Client: The target is a bacterial CdiI immunity protein domain-containing protein.

Target sequence: MTRDETVIGECLRTAVEGPFFPDGELHTLLGLFREELAAVLEAWPTFHDVETQRDAVNGTLNNLLNHPHAEWASWPRYISAAPEEVAAVYERWWSANARAD

Starting nanobody: DVQLVESGGGLVQAGGSLRLSCAASGFTFSRSRVYWGRQAPGKGREWVSDIRRSGGYTYYASSVKGRFTISRDNAKNTLYLQMNNLKPEDTALYYCVKRTLRFWGVEEVWGQGTQVTVSS

A model of the two together, with the target as the first chain:
């Protein structure tokens, strides 16, 4: 896996297992259920449903960086990349994976 | 332009059934995520039911599971919600919602809604 794919995989695991998205907020924020997000994580960097994978990655990266979670102190325990590196990874991912609907 | 037009609402007695439709235009429906939400009087908006593009996976809020069935017809650009065993607490304005990924977020386009009123 590339460095960017490794970072995204850590972010996906953090979204599934970490404290950032409690069950009461996860579907509202990401538009997915935890079991769907876990399936995307398990198959990462591939997945049979590209729509769901795009939803999972976009929702995870955007909300880890922008949603006012109270877990910034926890970040280094879960994600090896600093938030600014994750933002750069997100921008590169978006440029490669965005498409007109 | 994106257009979502809901229909099929009305007044029904408890225990009754309604079938909602959402006619979509101005985008590629078969490649898009469209789901049902609702807003009851004096309450915030809540999601009701979701379906993946293919129609193969469906999801329901716990309050409607077993009573509502979502479906989509990609050839007709239409989303459906079959509502059975309706209860007064199902009274709400029902919307179909198009969810589109954006850089740093999502965009949701909501239809005008169709009113469902369930009398006891």
């Amino acid at each position: 896996m590339t460095r960017d794919e490794t970072v995204i995989g850590e972010c996906l695991r953090t979204a599934v297992e970490g404290p950032f998205f409690p069950d009461g907020e996860l579907h509202t924020l990401l538009g997915l259920f935890r079991e769907e997000l876990a399936a995307v994580l398990e198959a990462w960097p591939t997945f049979h449903d590209v729509e769901t994978q795009r939803d999972a990655v976009n929702g995870t990266l955007n909300n880890l960086l922008n949603h006012p979670h109270a877990e910034w102190a926890s970040w280094p325990r879960y994600i090896s990349a600093a938030p600014e590196e994750v933002a750069a990874v997100y921008e590169r991912w978006w440029s490669a994976n965005a498409r007109a609907d | 332009d994106v257009q979502l037009v809901e229909s099929g609402g009305g007044l029904v007695q408890a225990g009754g059934s309604l079938r909602l439709s959402c006619a979509a235009s101005g985008f590629t429906f078969s490649r898009s995520r469209v789901y049902w939400g609702r807003q009851a009087p004096g309450k915030g908006r809540e999601w009701v039911s979701d379906i993946r593009r293919s129609g193969g996976y469906t999801y329901y809020a716990s309050s409607v599971k077993g009573r509502f069935t979502i479906s989509r017809d990609n050839a007709k650009n239409t989303l459906y919600l079959q509502m059975n065993n309706l209860k007064p607490e199902d009274t709400a304005l029902y919307y179909c919602v198009k969810r589109t990924l954006r850089f740093w977020g999502v965009e949701e386009v909501w239809g005008q809604g169709t009113q469902v009123t369930v009398s006891s």

Consultant: Every structure and binding outcome here is predicted rather than measured.

Client: Numbering straight along each chain, what does R53K in the binder's CDR2 do?

Consultant: It is expected to reduce affinity sharply. R53 rests against target E51, and lysine keeps both that contact and the positive charge, so the contacts don't explain the drop. The starting design remains the parent sequence.

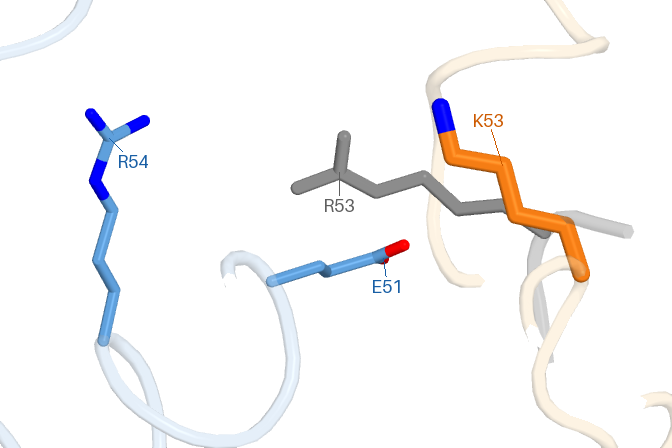
R53K is shown near target E51 and R54, with the old side chain gray, the new one orange and target residues blue. Dashes in these pictures mark polar contacts in a single prediction; some don't hold up in repeat predictions, and the text doesn't count them.

Client: What about W104F, in CDR3?

Consultant: This candidate is expected to be a weaker binder, so W104 stays. Tryptophan lies against target L65, N66, A87 and Y90, all in helices, and its backbone hydrogen-bonds to Y90. Phenylalanine keeps everything except A87, which suggests that the smaller ring covers this patch less fully.

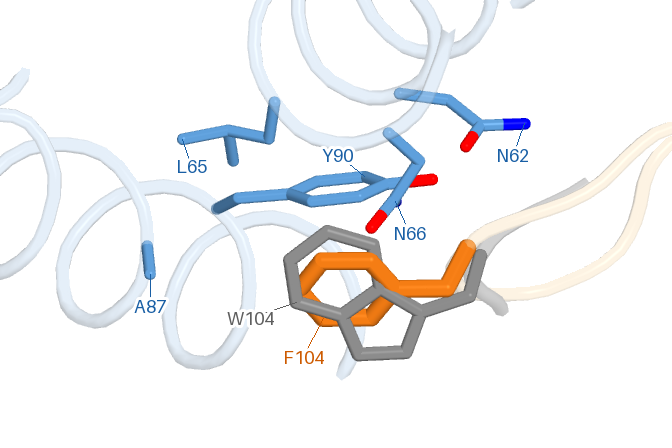
W104F is shown with target N62, L65, N66, A87 and Y90.

Client: And R99K+W104Y, both in CDR3?

Consultant: A large loss of affinity is expected, and neither is kept. In the parent sequence, binder R99 only grazes target L29, L30 and G31, while W104 covers the patch around target L65 and Y90. The candidate has no reliable bound arrangement, so its contacts are unknown and neither mutation can be singled out.

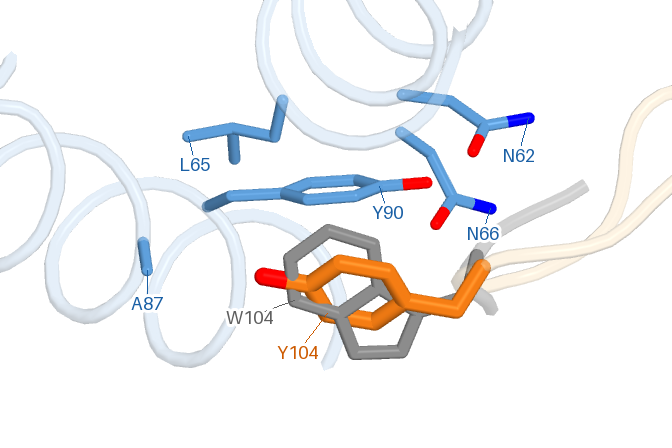
W104Y is shown with target N62, L65, N66, A87 and Y90.

Client: How does S54E in CDR2 fare?

Consultant: It is expected to enhance affinity, and it enters the parent sequence. Serine has no consistent partner, while glutamate sits near target D49, a pairing of like charges that doesn't explain a gain. Elsewhere, binder R31 now touches target R99 and binder W104 reaches target E91, so the benefit may be indirect.

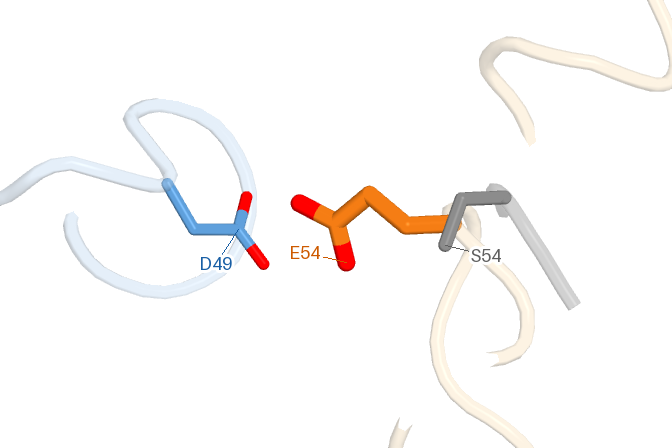
S54E is shown beside target D49.

Client: What happens with R53I+F103L, in CDR2 and CDR3?

Consultant: The result is expected to be a stronger binder, and both mutations carry forward. In the parent sequence, R53 touches target E51 and forms a salt bridge with D55, but lies near the target's positive R99. Isoleucine keeps only the E51 contact. Leucine at 103 meets target Y90, E91 and W94, as phenylalanine does.

Meanwhile, binder R99 takes up a salt bridge with target D55, binder E54 settles against target D49, and the backbone of binder R102 hydrogen-bonds to target N58. This reorganization may account for the gain, but neither mutation can be credited alone.

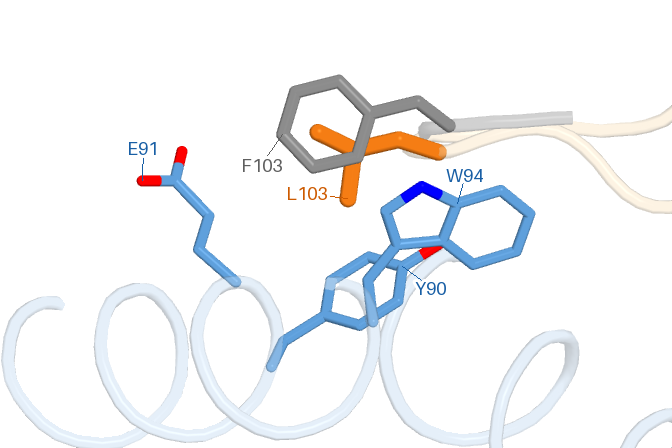
F103L is shown with target Y90, E91 and W94.

Client: What does R33M do in CDR1?

Consultant: Affinity is expected to fall steeply, so R33 stays. Arginine forms a salt bridge with target D55, touches G31 and hydrogen-bonds to the G31 backbone. Methionine is long but uncharged, and its side chain cannot donate a hydrogen bond, which may be why the candidate cannot be placed with confidence.

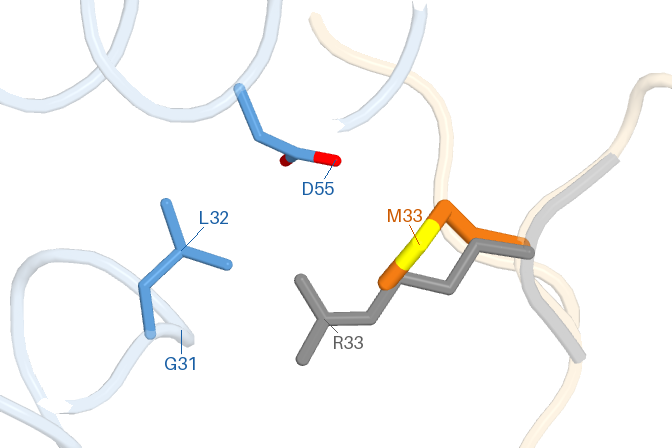
R33M is overlaid on the parent sequence's pose, with target G31, L32 and D55.

Client: How about W104N+G105N in CDR3?

Consultant: That is expected to be a much weaker binder, and it is set aside. W104 spans target L65, N66, A87, Y90 and E91, and the G105 backbone hydrogen-bonds to target N58. No dependable complex emerges with the asparagines. Losing the broad ring or glycine's backbone freedom could each matter, but they aren't separated here.

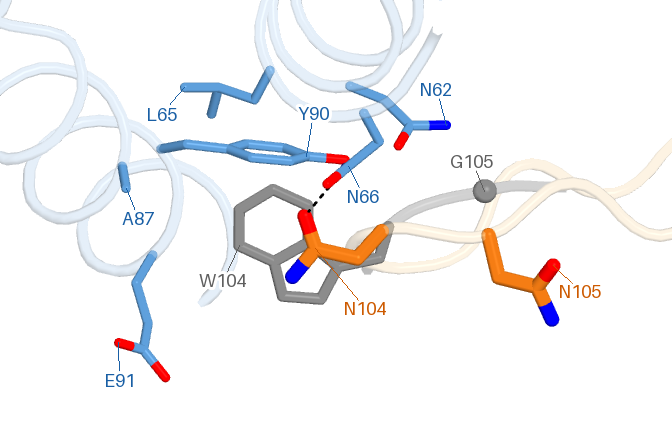
W104N+G105N is shown with target N62, L65, N66, A87, Y90 and E91.

Client: And R52K+L101Q, in CDR2 and CDR3?

Consultant: Together they are expected to reduce affinity greatly, leaving the parent sequence unchanged. R52 forms a salt bridge with target E36, whereas lysine turns to E51 and D55. L101 nestles among target R54, D55, N58 and W94, whereas glutamine hydrogen-bonds to D55 and N58 and leaves R54 and W94.

CDR2 gains backbone hydrogen bonds to target E51, but binder Y59 loses target F33. The new polar contacts apparently don't repay what is lost, though each mutation's share is unknown.

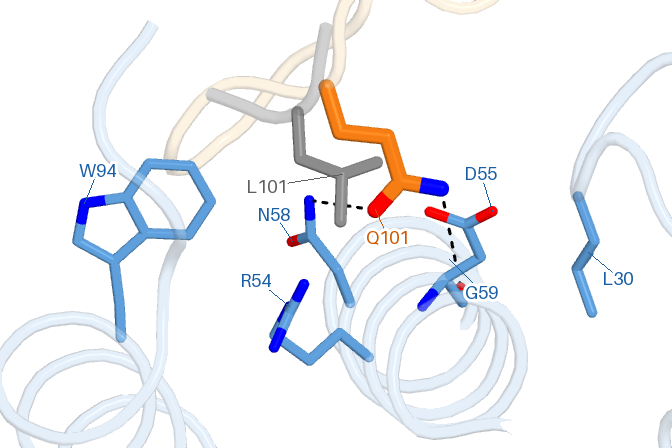
L101Q is shown with target L30, R54, D55, N58, G59 and W94.

Client: What about R52N by itself?

Consultant: A far weaker binder is expected, so R52 stays. The short, neutral asparagine hardly reaches target E36. Binder R33 pairs with E36 instead, abandoning target G31 and D55, while binder D50 picks up target H27 and F33. R52 may therefore both satisfy E36 and leave R33 free for its own partners.

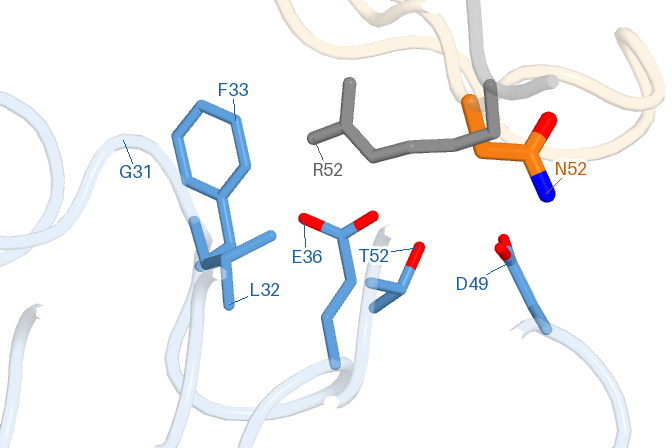
R52N is shown with target G31, L32, F33, E36, D49 and T52.

Client: How does R33L in CDR1 compare with the parent sequence?

Consultant: It is expected to reduce affinity severely and isn't kept. Leucine's nonpolar side chain can supply neither arginine's salt bridge to target D55 nor its hydrogen bond to the G31 backbone. That is a plausible cause, although the modelled complex is too uncertain to show new contacts.

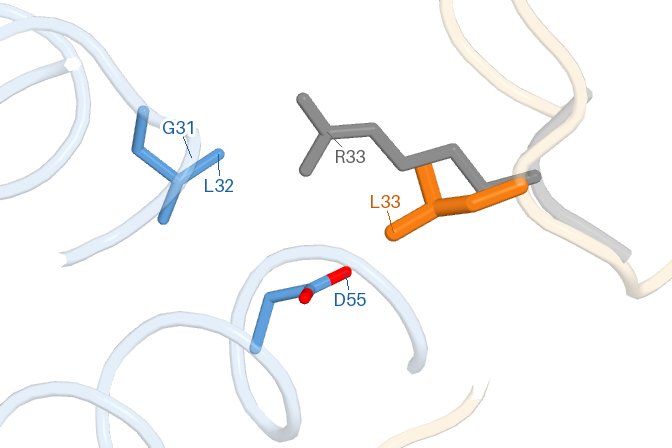
R33L is overlaid on the parent sequence's pose, with target G31, L32 and D55.

Client: And R33G?

Consultant: This too is expected to be a much weaker binder, with no trustworthy placement, so arginine remains. Glycine removes the side chain that reaches target G31 and D55. Since long, branched and absent side chains all fare poorly, arginine's charge and hydrogen bonding probably matter more than bulk alone.

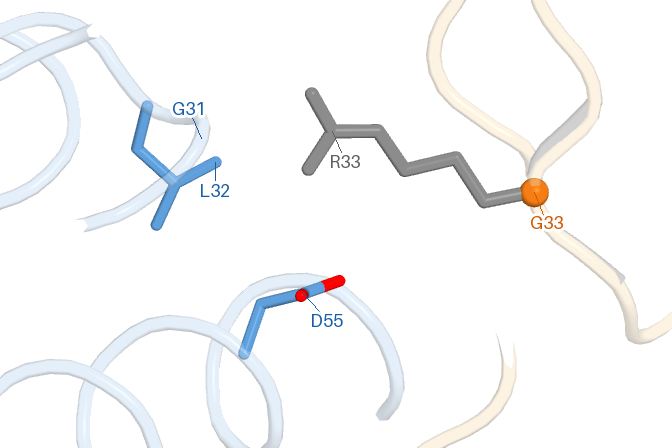
R33G is overlaid on the parent sequence's pose, with target G31, L32 and D55.

Client: What does E54S+L103F do, restoring the starting residues at those CDR2 and CDR3 positions?

Consultant: It is expected to reduce affinity substantially, so E54 and L103 stay. Serine hydrogen-bonds to target D49, where glutamate leans against it, and phenylalanine meets the same target Y90, E91 and W94 as leucine. However, binder R52 replaces binder R99 in pairing with target D55, and W104 loses target E91. Those indirect shifts may explain the drop, which can't be assigned to either mutation.

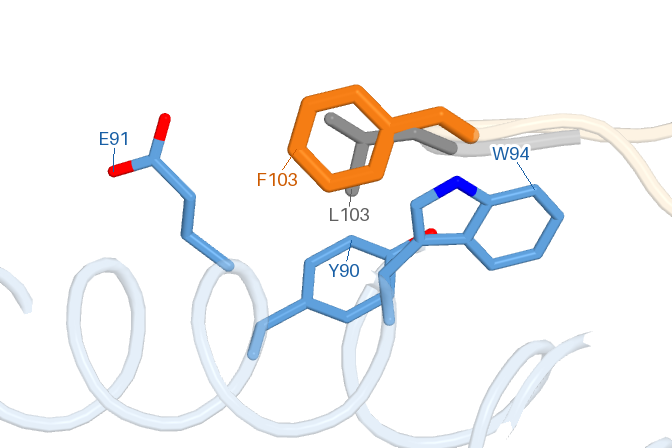
L103F is shown with target Y90, E91 and W94.

Client: What about G55T in CDR2?

Consultant: This mutation is expected to enhance affinity, and it joins the parent sequence. Glycine makes no lasting contact, while threonine rests against D49 in a target loop. A small polar side chain plausibly adds contact surface there. The gain comes even though binder R33 sits less snugly against target G31 and binder E54 has its charge close to that of D49.

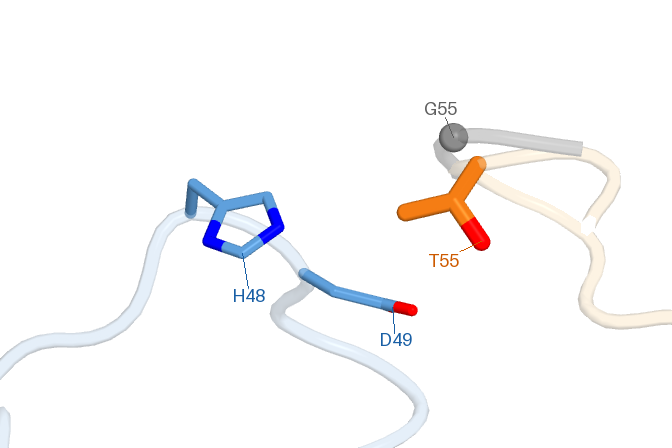
G55T is shown with target H48 and D49.

Client: How does R102Y in CDR3 fare?

Consultant: The candidate is expected to be a far weaker binder and is dropped. Tyrosine keeps the backbone hydrogen bond to target N58 but loses arginine's salt bridge to target D101. Binder R99 also loses its bridge to target D55, and G105 its bond to N58, while binder R52 gains target E51, T52 and D55. The charge at 102 may help hold CDR3 in position.

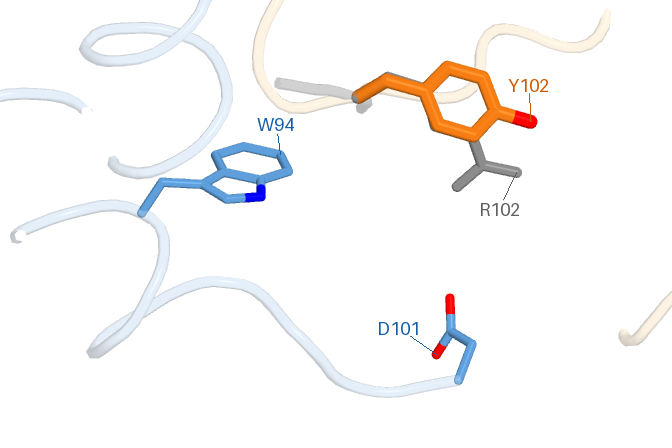
R102Y is shown with target W94 and D101.

Client: And R31N in CDR1?

Consultant: Affinity is expected to stay about the same, and the parent sequence keeps R31. That arginine lies near the target's R99, also positive. Asparagine removes this pairing but finds no steady partner, which suggests that the position contributes little either way.

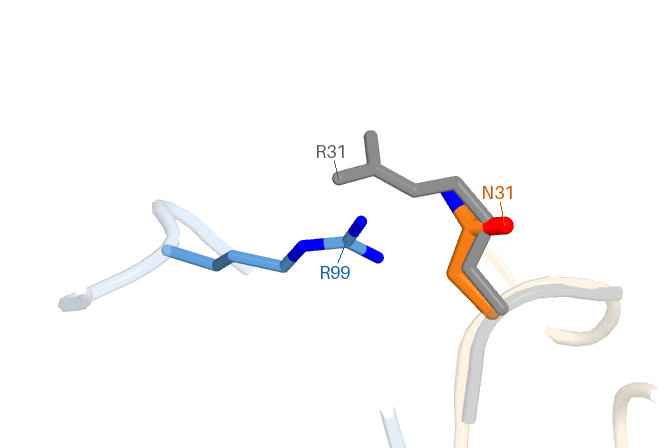
R31N is shown beside target R99.

Client: What happens with R31I+R99W, in the binder's CDR1 and CDR3?

Consultant: The pair is expected to reduce affinity sharply, and neither is adopted. In the parent sequence, R31 merely sits near target R99, whereas binder R99 hydrogen-bonds to the target's L30 backbone and forms a salt bridge with D55. The candidate has no convincing bound structure. Since R31N is tolerated, the bulky, neutral tryptophan is the likelier cause, but it isn't tested alone.

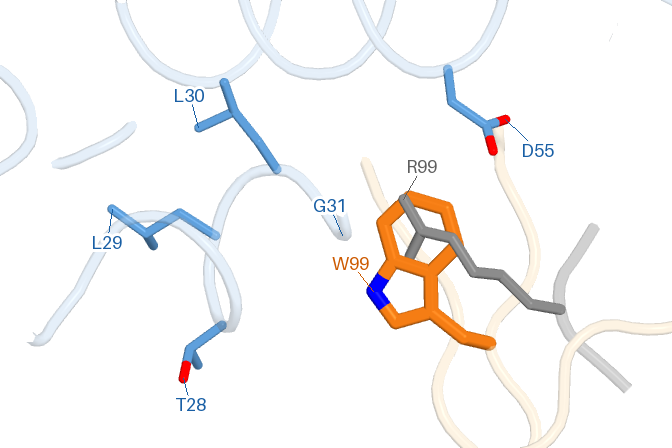
Binder mutation R99W is shown with target T28, L29, L30, G31 and D55.

Client: Which candidate is best overall?

Consultant: The one carrying R53I+S54E+G55T+F103L. It is expected to be a much stronger binder than the starting design, and its interface is predicted with confidence.

Its sequence: DVQLVESGGGLVQAGGSLRLSCAASGFTFSRSRVYWGRQAPGKGREWVSDIRIETGYTYYASSVKGRFTISRDNAKNTLYLQMNNLKPEDTALYYCVKRTLRLWGVEEVWGQGTQVTVSS

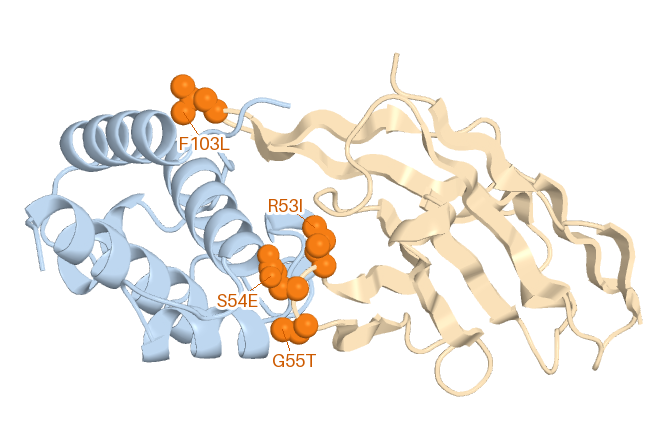
The whole final complex is shown with the target pale blue, the binder pale orange and the side chains that differ from the start as orange spheres.

Client: What does this target want from a binder?

Consultant: The predictions favor arginines facing its acidic residues: binder R33 and R99 at target D55, R52 at E36, and R102 at D101. R33 and R99 also hydrogen-bond to the target backbone, at G31 and L30 respectively.

Against the target helices, they favor nonpolar CDR3 side chains: leucines at 101 and 103 beside target W94, and tryptophan at 104 across L65, A87 and Y90. Glycine at 105 adds a backbone bond to target N58. The preferences at 101, 103 and 105 rest on paired mutations only.

In CDR2, they favor E54 and T55 beside target D49, and I53 against E51, at least alongside L103. Binder Y59 and framework W47 cover target F33 but are untested, while binder position 31 tolerates asparagine.

They argue against neutral replacements for the salt-bridging arginines at 33, 52, 99 and 102, a smaller side chain at 104, and trading nonpolar packing for extra hydrogen bonds. They also caution against assuming that lysine can stand in for arginine.